# Fitting a helical minibinder to a lysine-rich site on a DUF488 protein

The site on this target, a DUF488 domain-containing protein from Agathobacter rectalis, posed a problem of mixed chemistry. Lysines lay among aromatic and aliphatic groups, across both helices and loops, so a binder had to cover nonpolar surface while accommodating charges that prefer water. All structures and outcomes here came from computation, with no experimental measurement.

Target sequence: MALKEIKTGYFAKTKVYSDNGYRPYSISRITPKGCKCGEIKDLAPSWELLKGYKNGMITSGDYTSKYWQMLSSKDVEILLKEKLITLTPEEKGIVLLCYEKNPEDCHRSILASYCNQKFNMKIEEYDLQKDKNINKDEDKDEYEQIELDL

The starting binder had 65 residues, with two helices joined by a loop: QSNNMTAEEREKELRELLQMFLWSFKDYMNYQEEVEEQGGKGDDPEEDIEDFIEEFLEILKELLN

In silico complex, binder last:
Amino acid sequence: MALKEIKTGYFAKTKVYSDNGYRPYSISRITPKGCKCGEIKDLAPSWELLKGYKNGMITSGDYTSKYWQMLSSKDVEILLKEKLITLTPEEKGIVLLCYEKNPEDCHRSILASYCNQKFNMKIEEYDLQKDKNINKDEDKDEYEQIELDL
Amino acid sequence: QSNNMTAEEREKELRELLQMFLWSFKDYMNYQEEVEEQGGKGDDPEEDIEDFIEEFLEILKELLN
Repeated sequence: MALKEIKTGYFAKTKVYSDNGYRPYSISRITPKGCKCGEIKDLAPSWELLKGYKNGMITSGDYTSKYWQMLSSKDVEILLKEKLITLTPEEKGIVLLCYEKNPEDCHRSILASYCNQKFNMKIEEYDLQKDKNINKDEDKDEYEQIELDL
Repeated sequence: QSNNMTAEEREKELRELLQMFLWSFKDYMNYQEEVEEQGGKGDDPEEDIEDFIEEFLEILKELLN
């Protein structure tokens, strides 16, 4: 029995996700054919909701509330678990995709929050950056520890 | 009955629909550009653009009816 993960990401990185064991699924209204990904269109916001938000007719808070309400009317846990059970033993999980590079600009971050709160899931954005250059302070602490061991 | 909208209101709705199309298409073009920057080959855009056109034509039909 293997634990399977759910990540969020964006279409342009689909090959990275699939090469690392995550089966891609679109949660956008229109999916690029080149992604060769599945679709869970029930999780995509309606065009009316997108229009209201993108045209500035509703606030980001109103958009979040309306998208949560849409999700609460669906069997989101079942929709996701149905995809997880189709995975091979070698696959680590699924990744839920939309167009926007920044997850905060996209409904995928709202969906992750909803599922984490409602179903105690651990959905998070795929970490594309593993760059130790950002952690120079950690390297310095390691050197201090070595000196203290003398 | 179906023409309860003024001409001004109809123009506003059509303008908003066009803005949605352009915004969505910009997202798609950004996707293509990013795939090509990673050394991949982008999609054949003809089929993807047809999906965009079909979706927005359905919205337009509902607006006109």

Each mutant was built on the current lead, the best design up to that point, and compared with it.

## p.Glu34Asp and p.Ile59Leu

On this prediction, p.Glu34Asp with p.Ile59Leu made binding stronger. In the binder's first helix, the shorter Asp34 stayed against target Ala12 but gave up a salt bridge to target Lys101. In the second helix, Leu59 lay against target Trp47, as isoleucine had. Elsewhere, the first helix gained contacts with target Lys54, Asn55 and Met57, while the second lost a salt bridge to target Arg29 and the contact of its Phe56 with target Trp47. Neither substitution could be credited alone, and both were carried forward.

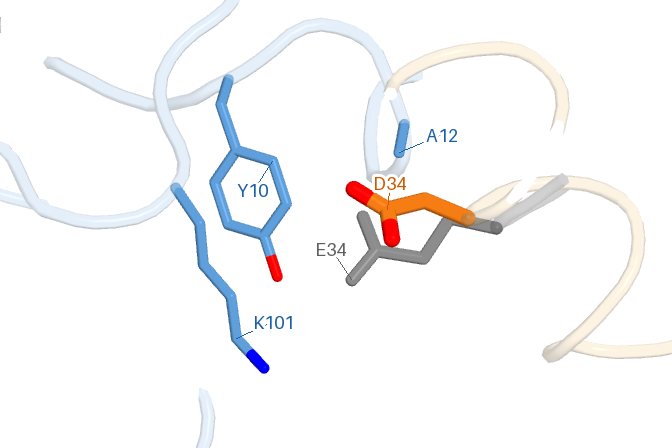
The p.Glu34Asp substitution, with the old side chain in gray, the new one in orange, and target Tyr10, Ala12 and Lys101 in blue. The close-ups each come from a single predicted structure, whose polar contacts are dashed; only those that persist from model to model count as bonds in the text.

## p.Leu59Val

The binder with p.Leu59Val was a weaker predicted hit than the current lead. Valine still reached target Trp47, and binder Glu55 even recovered its salt bridge to target Arg29. Being smaller and beta-branched, valine may have covered the indole less fully or supported the helix less well.

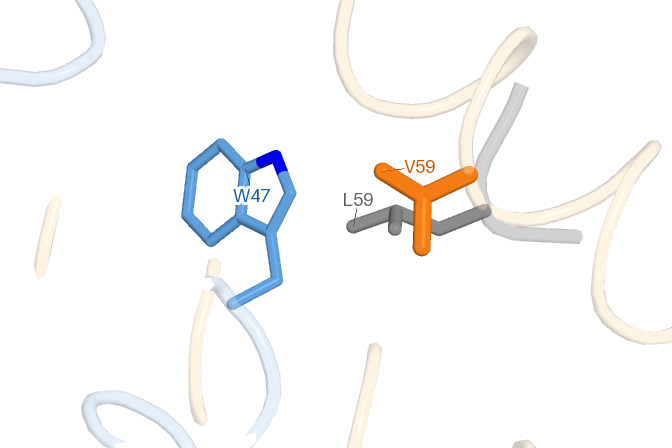
The p.Leu59Val substitution beside target Trp47.

## p.Glu16Trp and p.Glu55Trp

The computed verdict on p.Glu16Trp with p.Glu55Trp was strongly detrimental, and the mutant could not be placed reliably. In the current lead, binder Glu16 had touched target Lys51, Asn55 and Met57, while binder Glu55 had rested on target Ile30 and hydrogen-bonded to target Trp47. Added bulk or lost negative charge, on either helix, could have been responsible.

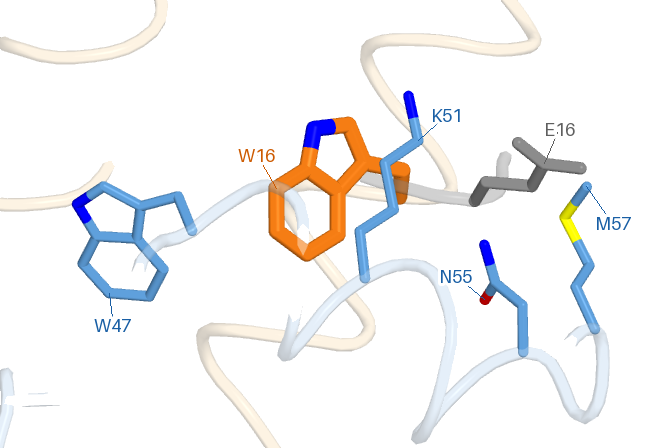
The p.Glu16Trp substitution with target Trp47, Lys51, Asn55 and Met57.

## p.Glu16Tyr, p.Ser24Asp, p.Asp43Ser and p.Phe52Tyr

For p.Glu16Tyr, p.Ser24Asp, p.Asp43Ser and p.Phe52Tyr together, the prediction was a loss. The binder shifted: its Asp24 paired with target Arg29, and its loop residue Ser43 bonded to the backbone of target Lys33 in place of Gly34. Binder Tyr16 no longer reached target Met57, binder Tyr52 only grazed target Ile30, and both a hydrogen bond and a salt bridge to target Lys54 disappeared. The new ion pair apparently did not repay these losses.

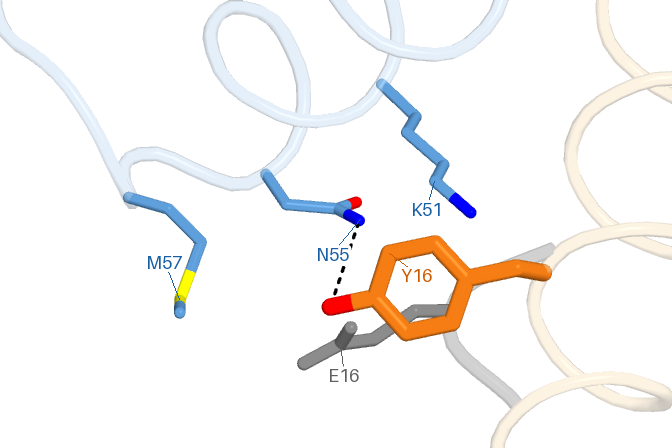
The p.Glu16Tyr substitution with target Lys51, Asn55 and Met57.

## p.Glu13Gly, p.Glu16Asp, p.Leu17Glu and p.Tyr28Gln

Combining p.Glu13Gly, p.Glu16Asp, p.Leu17Glu and p.Tyr28Gln left the modelled hold on the target looser. Within the binder's first helix, Gly13 lost the salt bridge to target Lys51, Asp16 formed one, and Glu17 found no lasting partner. As the pose shifted, binder Gln28 left target Tyr99 for Pro32 and Lys33. Lost aromatic packing and a flexible glycine in a helix were both plausible costs.

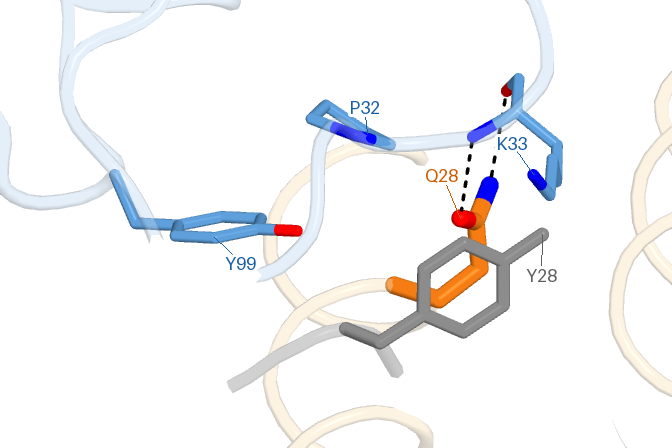
The p.Tyr28Gln substitution with target Pro32, Lys33 and Tyr99.

## p.Met20Leu

Predicted affinity following p.Met20Leu turned out higher. From the first helix, leucine met the same target residues as methionine: Trp47, Leu50 and Lys51. With the partners unchanged, the advantage may have come from a closer fit, or from the smaller entropic cost of fixing a less flexible side chain. This mutant became the current lead.

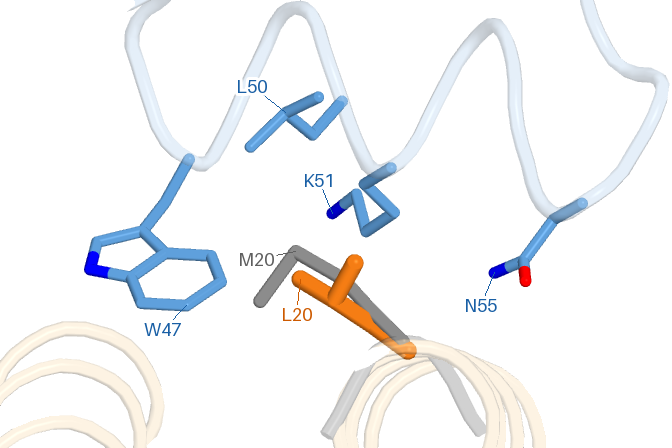
The p.Met20Leu substitution with target Trp47, Leu50, Lys51 and Asn55.

## p.Trp23His

As predicted, binding with p.Trp23His was essentially no different. Histidine preserved both of tryptophan's interactions, lying against target Lys54 and hydrogen-bonding to its backbone, and it also touched target Asn55. A smaller ring seemed sufficient at this first-helix position, but the current lead kept tryptophan.

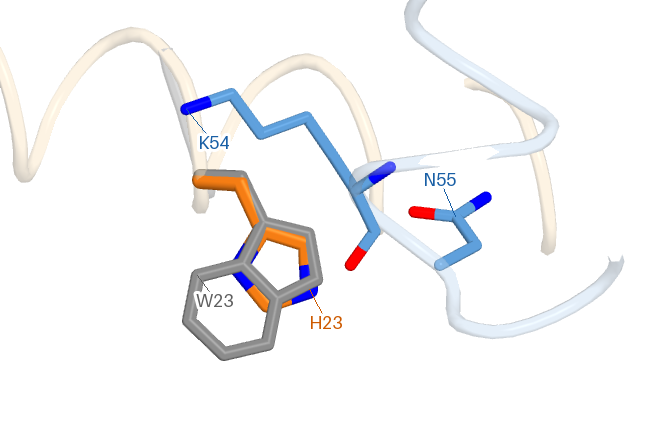
The p.Trp23His substitution with target Lys54 and Asn55.

## p.Tyr28Gln, p.Asp43Glu, p.Asp51Leu and p.Leu59Phe

The binder with p.Tyr28Gln, p.Asp43Glu, p.Asp51Leu and p.Leu59Phe was a weaker computed hit than the current lead. Its Gln28 again traded target Tyr99 for Pro32 and Lys33, and its Glu43 let go of target Gly34. Binder Leu51 touched target Lys33 but could not pair with its charge, while binder Phe59 remained on target Trp47. Glutamine at binder position 28 had now appeared in two poorer mutants, though never alone.

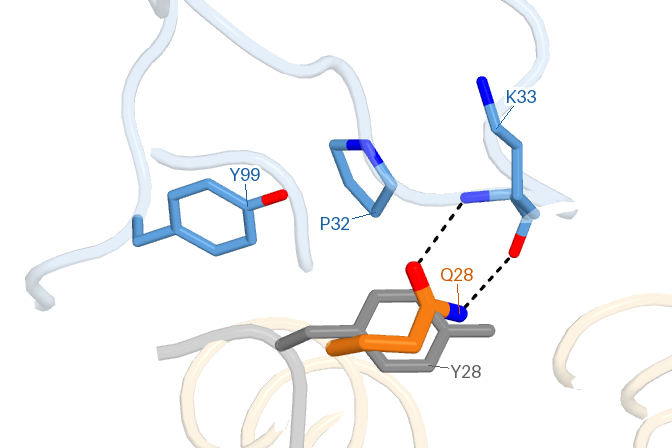
The p.Tyr28Gln substitution near target Pro32, Lys33 and Tyr99.

## p.Gln32Val

The p.Gln32Val mutant was judged detrimental in the calculation. Neither side chain made a persistent contact with the target, so the contacts did not explain it. Valine's lower helix propensity may have mattered in the first helix.

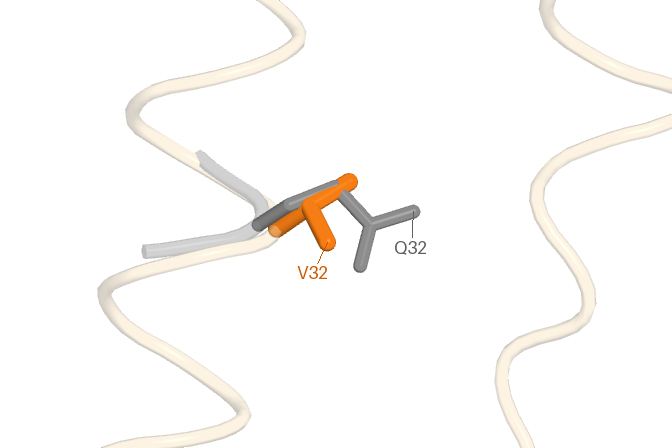
The p.Gln32Val substitution, with no target residue near enough to draw.

## p.Asp44Tyr

For p.Asp44Tyr, the computed verdict was neutral. This binder loop position had no stable target partner before or after. Binder Val35 slipped off target Ala12 and binder Asp43 off target Gly34, at little apparent cost. The substitution was not kept.

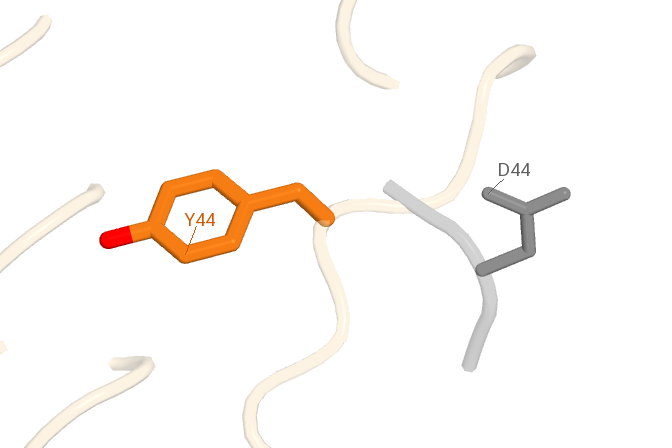
The p.Asp44Tyr substitution, with the old binder laid onto the new pose and no target residue close enough to show.

## p.Gln19Leu, p.Asp34Asn, p.Gln38Asn and p.Glu47Gln

Together, p.Gln19Leu, p.Asp34Asn, p.Gln38Asn and p.Glu47Gln left the predicted hold far looser, with no dependable binding geometry. Binder Gln19 had touched target Asn55, and binder Gln38 had bonded to the backbone of target Ala12. In the current lead's model, binder Asp34 did reach target Lys101 with a salt bridge, and binder Glu47 lay against target Lys33. Neutralizing two acids beside lysines was a reasonable suspect, but was not separated from the other changes.

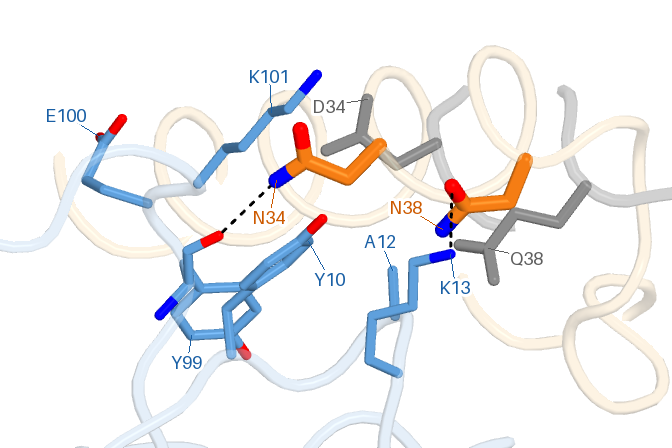
The p.Asp34Asn and p.Gln38Asn substitutions with target Tyr10, Ala12, Lys13, Tyr99, Glu100 and Lys101.

## p.Leu20Phe, p.Trp23His, p.Asp51His and p.Phe52Ile

Modelled affinity after p.Leu20Phe, p.Trp23His, p.Asp51His and p.Phe52Ile came out much lower. Binder Phe20 kept target Trp47 and Leu50 but lost Lys51, and binder His51 forfeited the salt bridge to target Lys33. Binder His23 and Ile52 still met target Lys54 and Ile30, respectively. Since p.Trp23His alone had been tolerated, suspicion fell more on the bulkier ring at position 20 and the lost charge at 51.

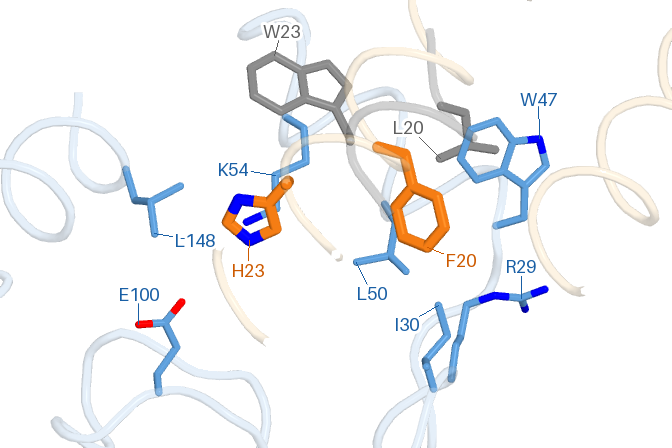
The p.Leu20Phe and p.Trp23His substitutions with target residues including Trp47, Leu50 and Lys54.

## p.Asp44Tyr and p.Phe56Met

By this prediction, p.Asp44Tyr with p.Phe56Met made binding far weaker, and no credible complex emerged. Neither binder residue had steadily engaged the target in the current lead. Because p.Asp44Tyr alone had been neutral, the result pointed to p.Phe56Met or the combination. The second-helix phenylalanine may have braced the binder's own fold.

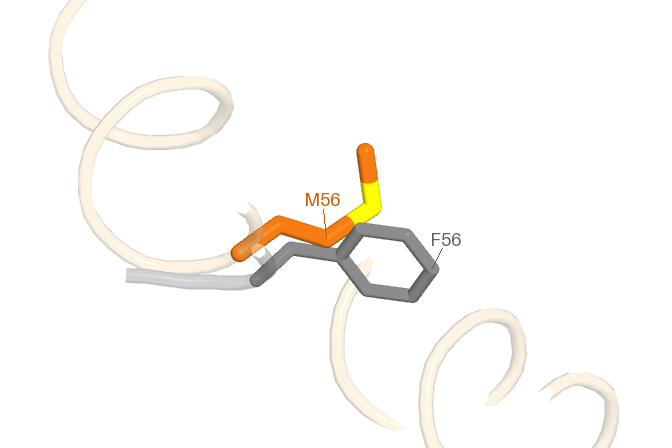
The p.Phe56Met substitution, with no target residue within drawing distance.

## p.Asn3Lys

The binder with p.Asn3Lys was predicted to be a hit comparable to the current lead. Near the binder's amino terminus, neither residue held on to the target. Binder Gln38 gained a hydrogen bond to target Lys13 and binder Asp43 lost its packing against target Gly34, but the current lead stood.

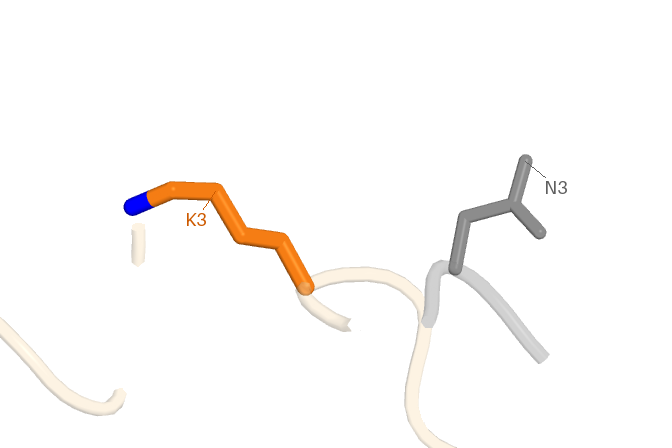
The p.Asn3Lys substitution, with the old binder laid onto the new pose and no target residue near enough to draw.

## p.Tyr31Ile and p.Leu59Ile

The modelled verdict on p.Tyr31Ile with p.Leu59Ile was severely detrimental, leaving no trustworthy pose. From the first helix, binder Tyr31 had nestled among target Phe11, Ala12, Pro32, Cys35 and Tyr99. Isoleucine at binder position 59 had already packed against target Trp47 in the starting design, which made the tyrosine's removal the likelier cause.

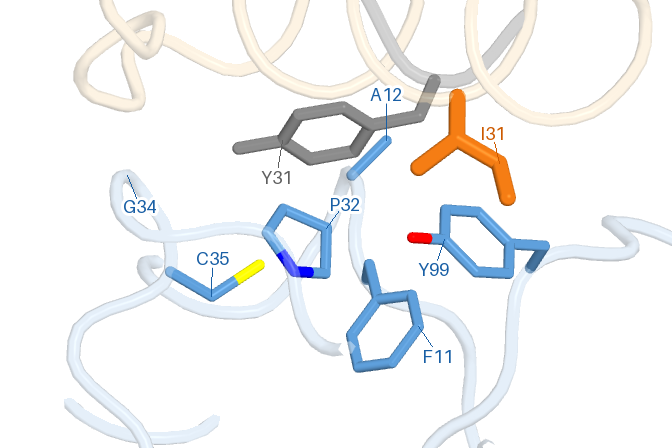
The p.Tyr31Ile substitution laid onto the earlier pose, with target Phe11, Ala12, Pro32, Gly34, Cys35 and Tyr99.

## p.Tyr31Ile

For p.Tyr31Ile alone, the prediction was a large loss. Again the binder could not be positioned with confidence, so this substitution sufficed without any change at position 59. A short, branched side chain presumably could not span the separate target segments that the tyrosine ring had touched.

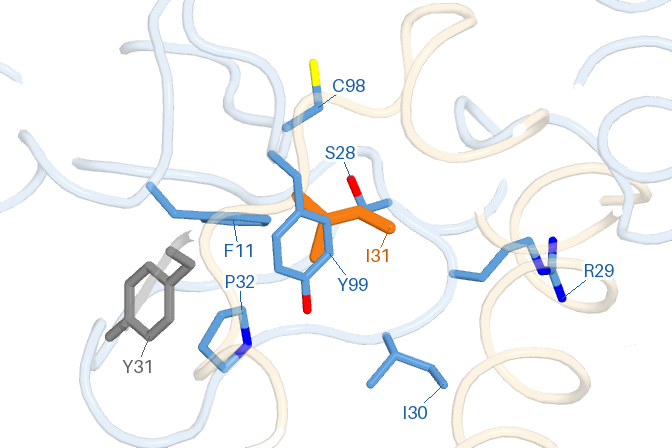
The p.Tyr31Ile mutant laid onto the earlier pose, with target residues including Phe11, Ile30, Pro32 and Tyr99.

## p.Glu47Trp

The p.Glu47Trp substitution left the expected hold on the target far looser, with the pose uncertain. On the binder's second helix, glutamate had rested against target Lys33. Even without a salt bridge, its charge may have complemented that lysine, or the indole may simply have been too bulky.

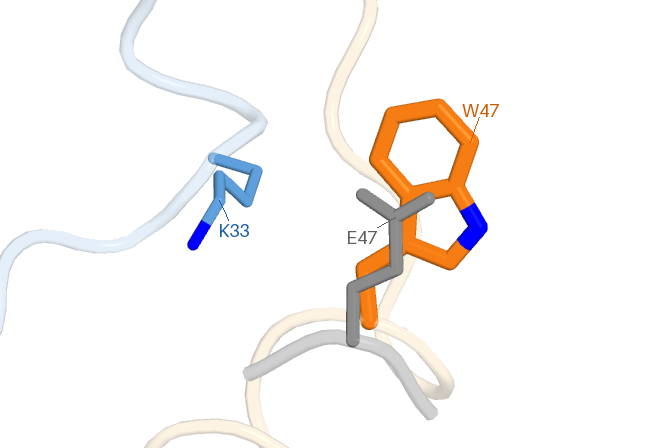
The p.Glu47Trp mutant laid onto the earlier pose, beside target Lys33.

## p.Asn3Lys, p.Trp23His, p.Ser24Leu and p.Asp43Pro

Computed affinity following p.Asn3Lys, p.Trp23His, p.Ser24Leu and p.Asp43Pro turned out higher. Binder Leu24 packed against target Trp47, which serine had only brushed, and binder Phe21 joined it, although binder Glu55 lost its hydrogen bond to that indole. Binder His23 maintained the interactions with target Lys54, binder Pro43 released target Gly34, and binder Lys3 remained without a steady partner.

The first two substitutions had been neutral singly, so fuller burial of target Trp47 was an attractive explanation, though proline could also have helped by stiffening the loop. All four were carried forward.

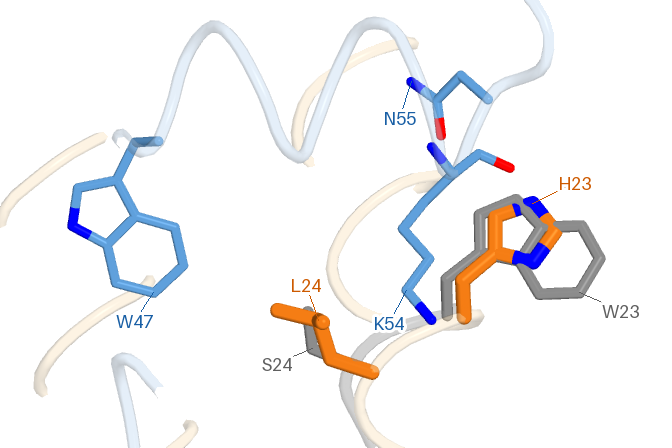
The p.Trp23His and p.Ser24Leu substitutions with target Trp47, Lys54 and Asn55.

## p.Phe52Ile

In the model, p.Phe52Ile made no appreciable difference to binding. From the second helix, isoleucine covered target Ile30 as phenylalanine had, suggesting that this contact did not depend on an aromatic ring. The current lead retained phenylalanine.

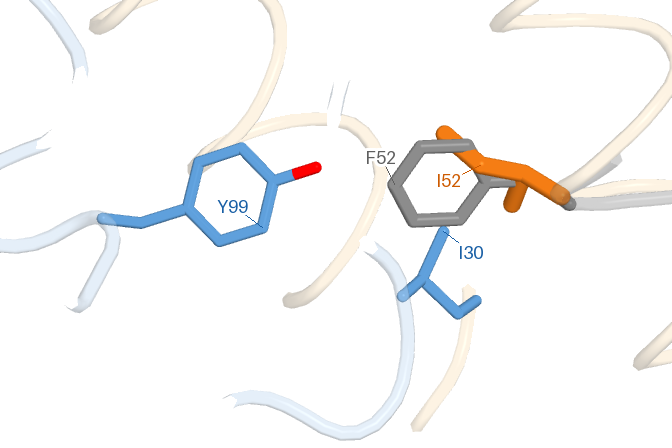
The p.Phe52Ile substitution with target Ile30 and Tyr99.

## The resulting design

The best design carried p.Asn3Lys, p.Met20Leu, p.Trp23His, p.Ser24Leu, p.Glu34Asp, p.Asp43Pro and p.Ile59Leu. It was predicted to be far better than the starting binder, with a confidently modelled interface.

Final sequence: QSKNMTAEEREKELRELLQLFLHLFKDYMNYQEDVEEQGGKGPDPEEDIEDFIEEFLELLKELLN

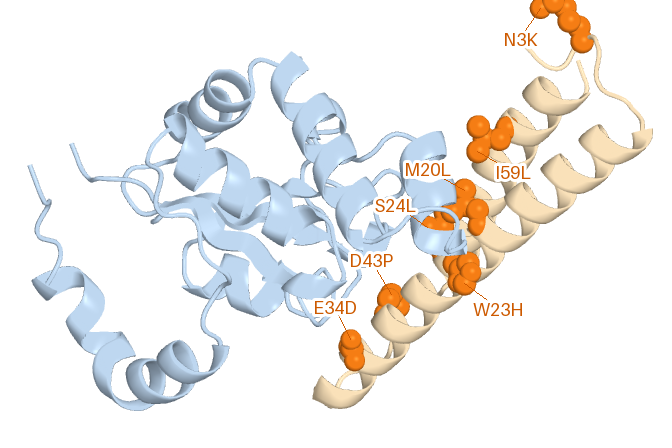
The whole final complex, with the target pale blue, the binder pale orange, and side chains that differ from the start as orange spheres.

## What the predictions favored

The predictions favored a nonpolar cover for target Trp47, supplied by leucines at binder positions 20, 24 and 59 together with Phe21. Single substitutions supported leucine over methionine at 20 and over valine at 59, whereas the case for 24 came from a combination. Across the site, binder Tyr31 appeared to anchor the target loops, with binder Tyr28 beside it on target Tyr99. Binder position 23 accepted histidine or tryptophan against target Lys54, and position 52 accepted phenylalanine or isoleucine against target Ile30.

Around these patches, the favored designs kept acids near lysines: binder Glu13 and Glu16 by target Lys51, binder Asp27 by target Lys54, and binder Glu47, Asp48 and Asp51 by target Lys33. The clearest things to avoid in the binder were isoleucine at 31, tryptophan at 47, and valine at 32 or 59. Combined mutants also argued, less directly, against large aromatics at 16, 20 and 55 and against neutralizing the lysine-facing acids. Binder Gln32 and probably Phe56 were worth preserving too, even without steady contact with the target.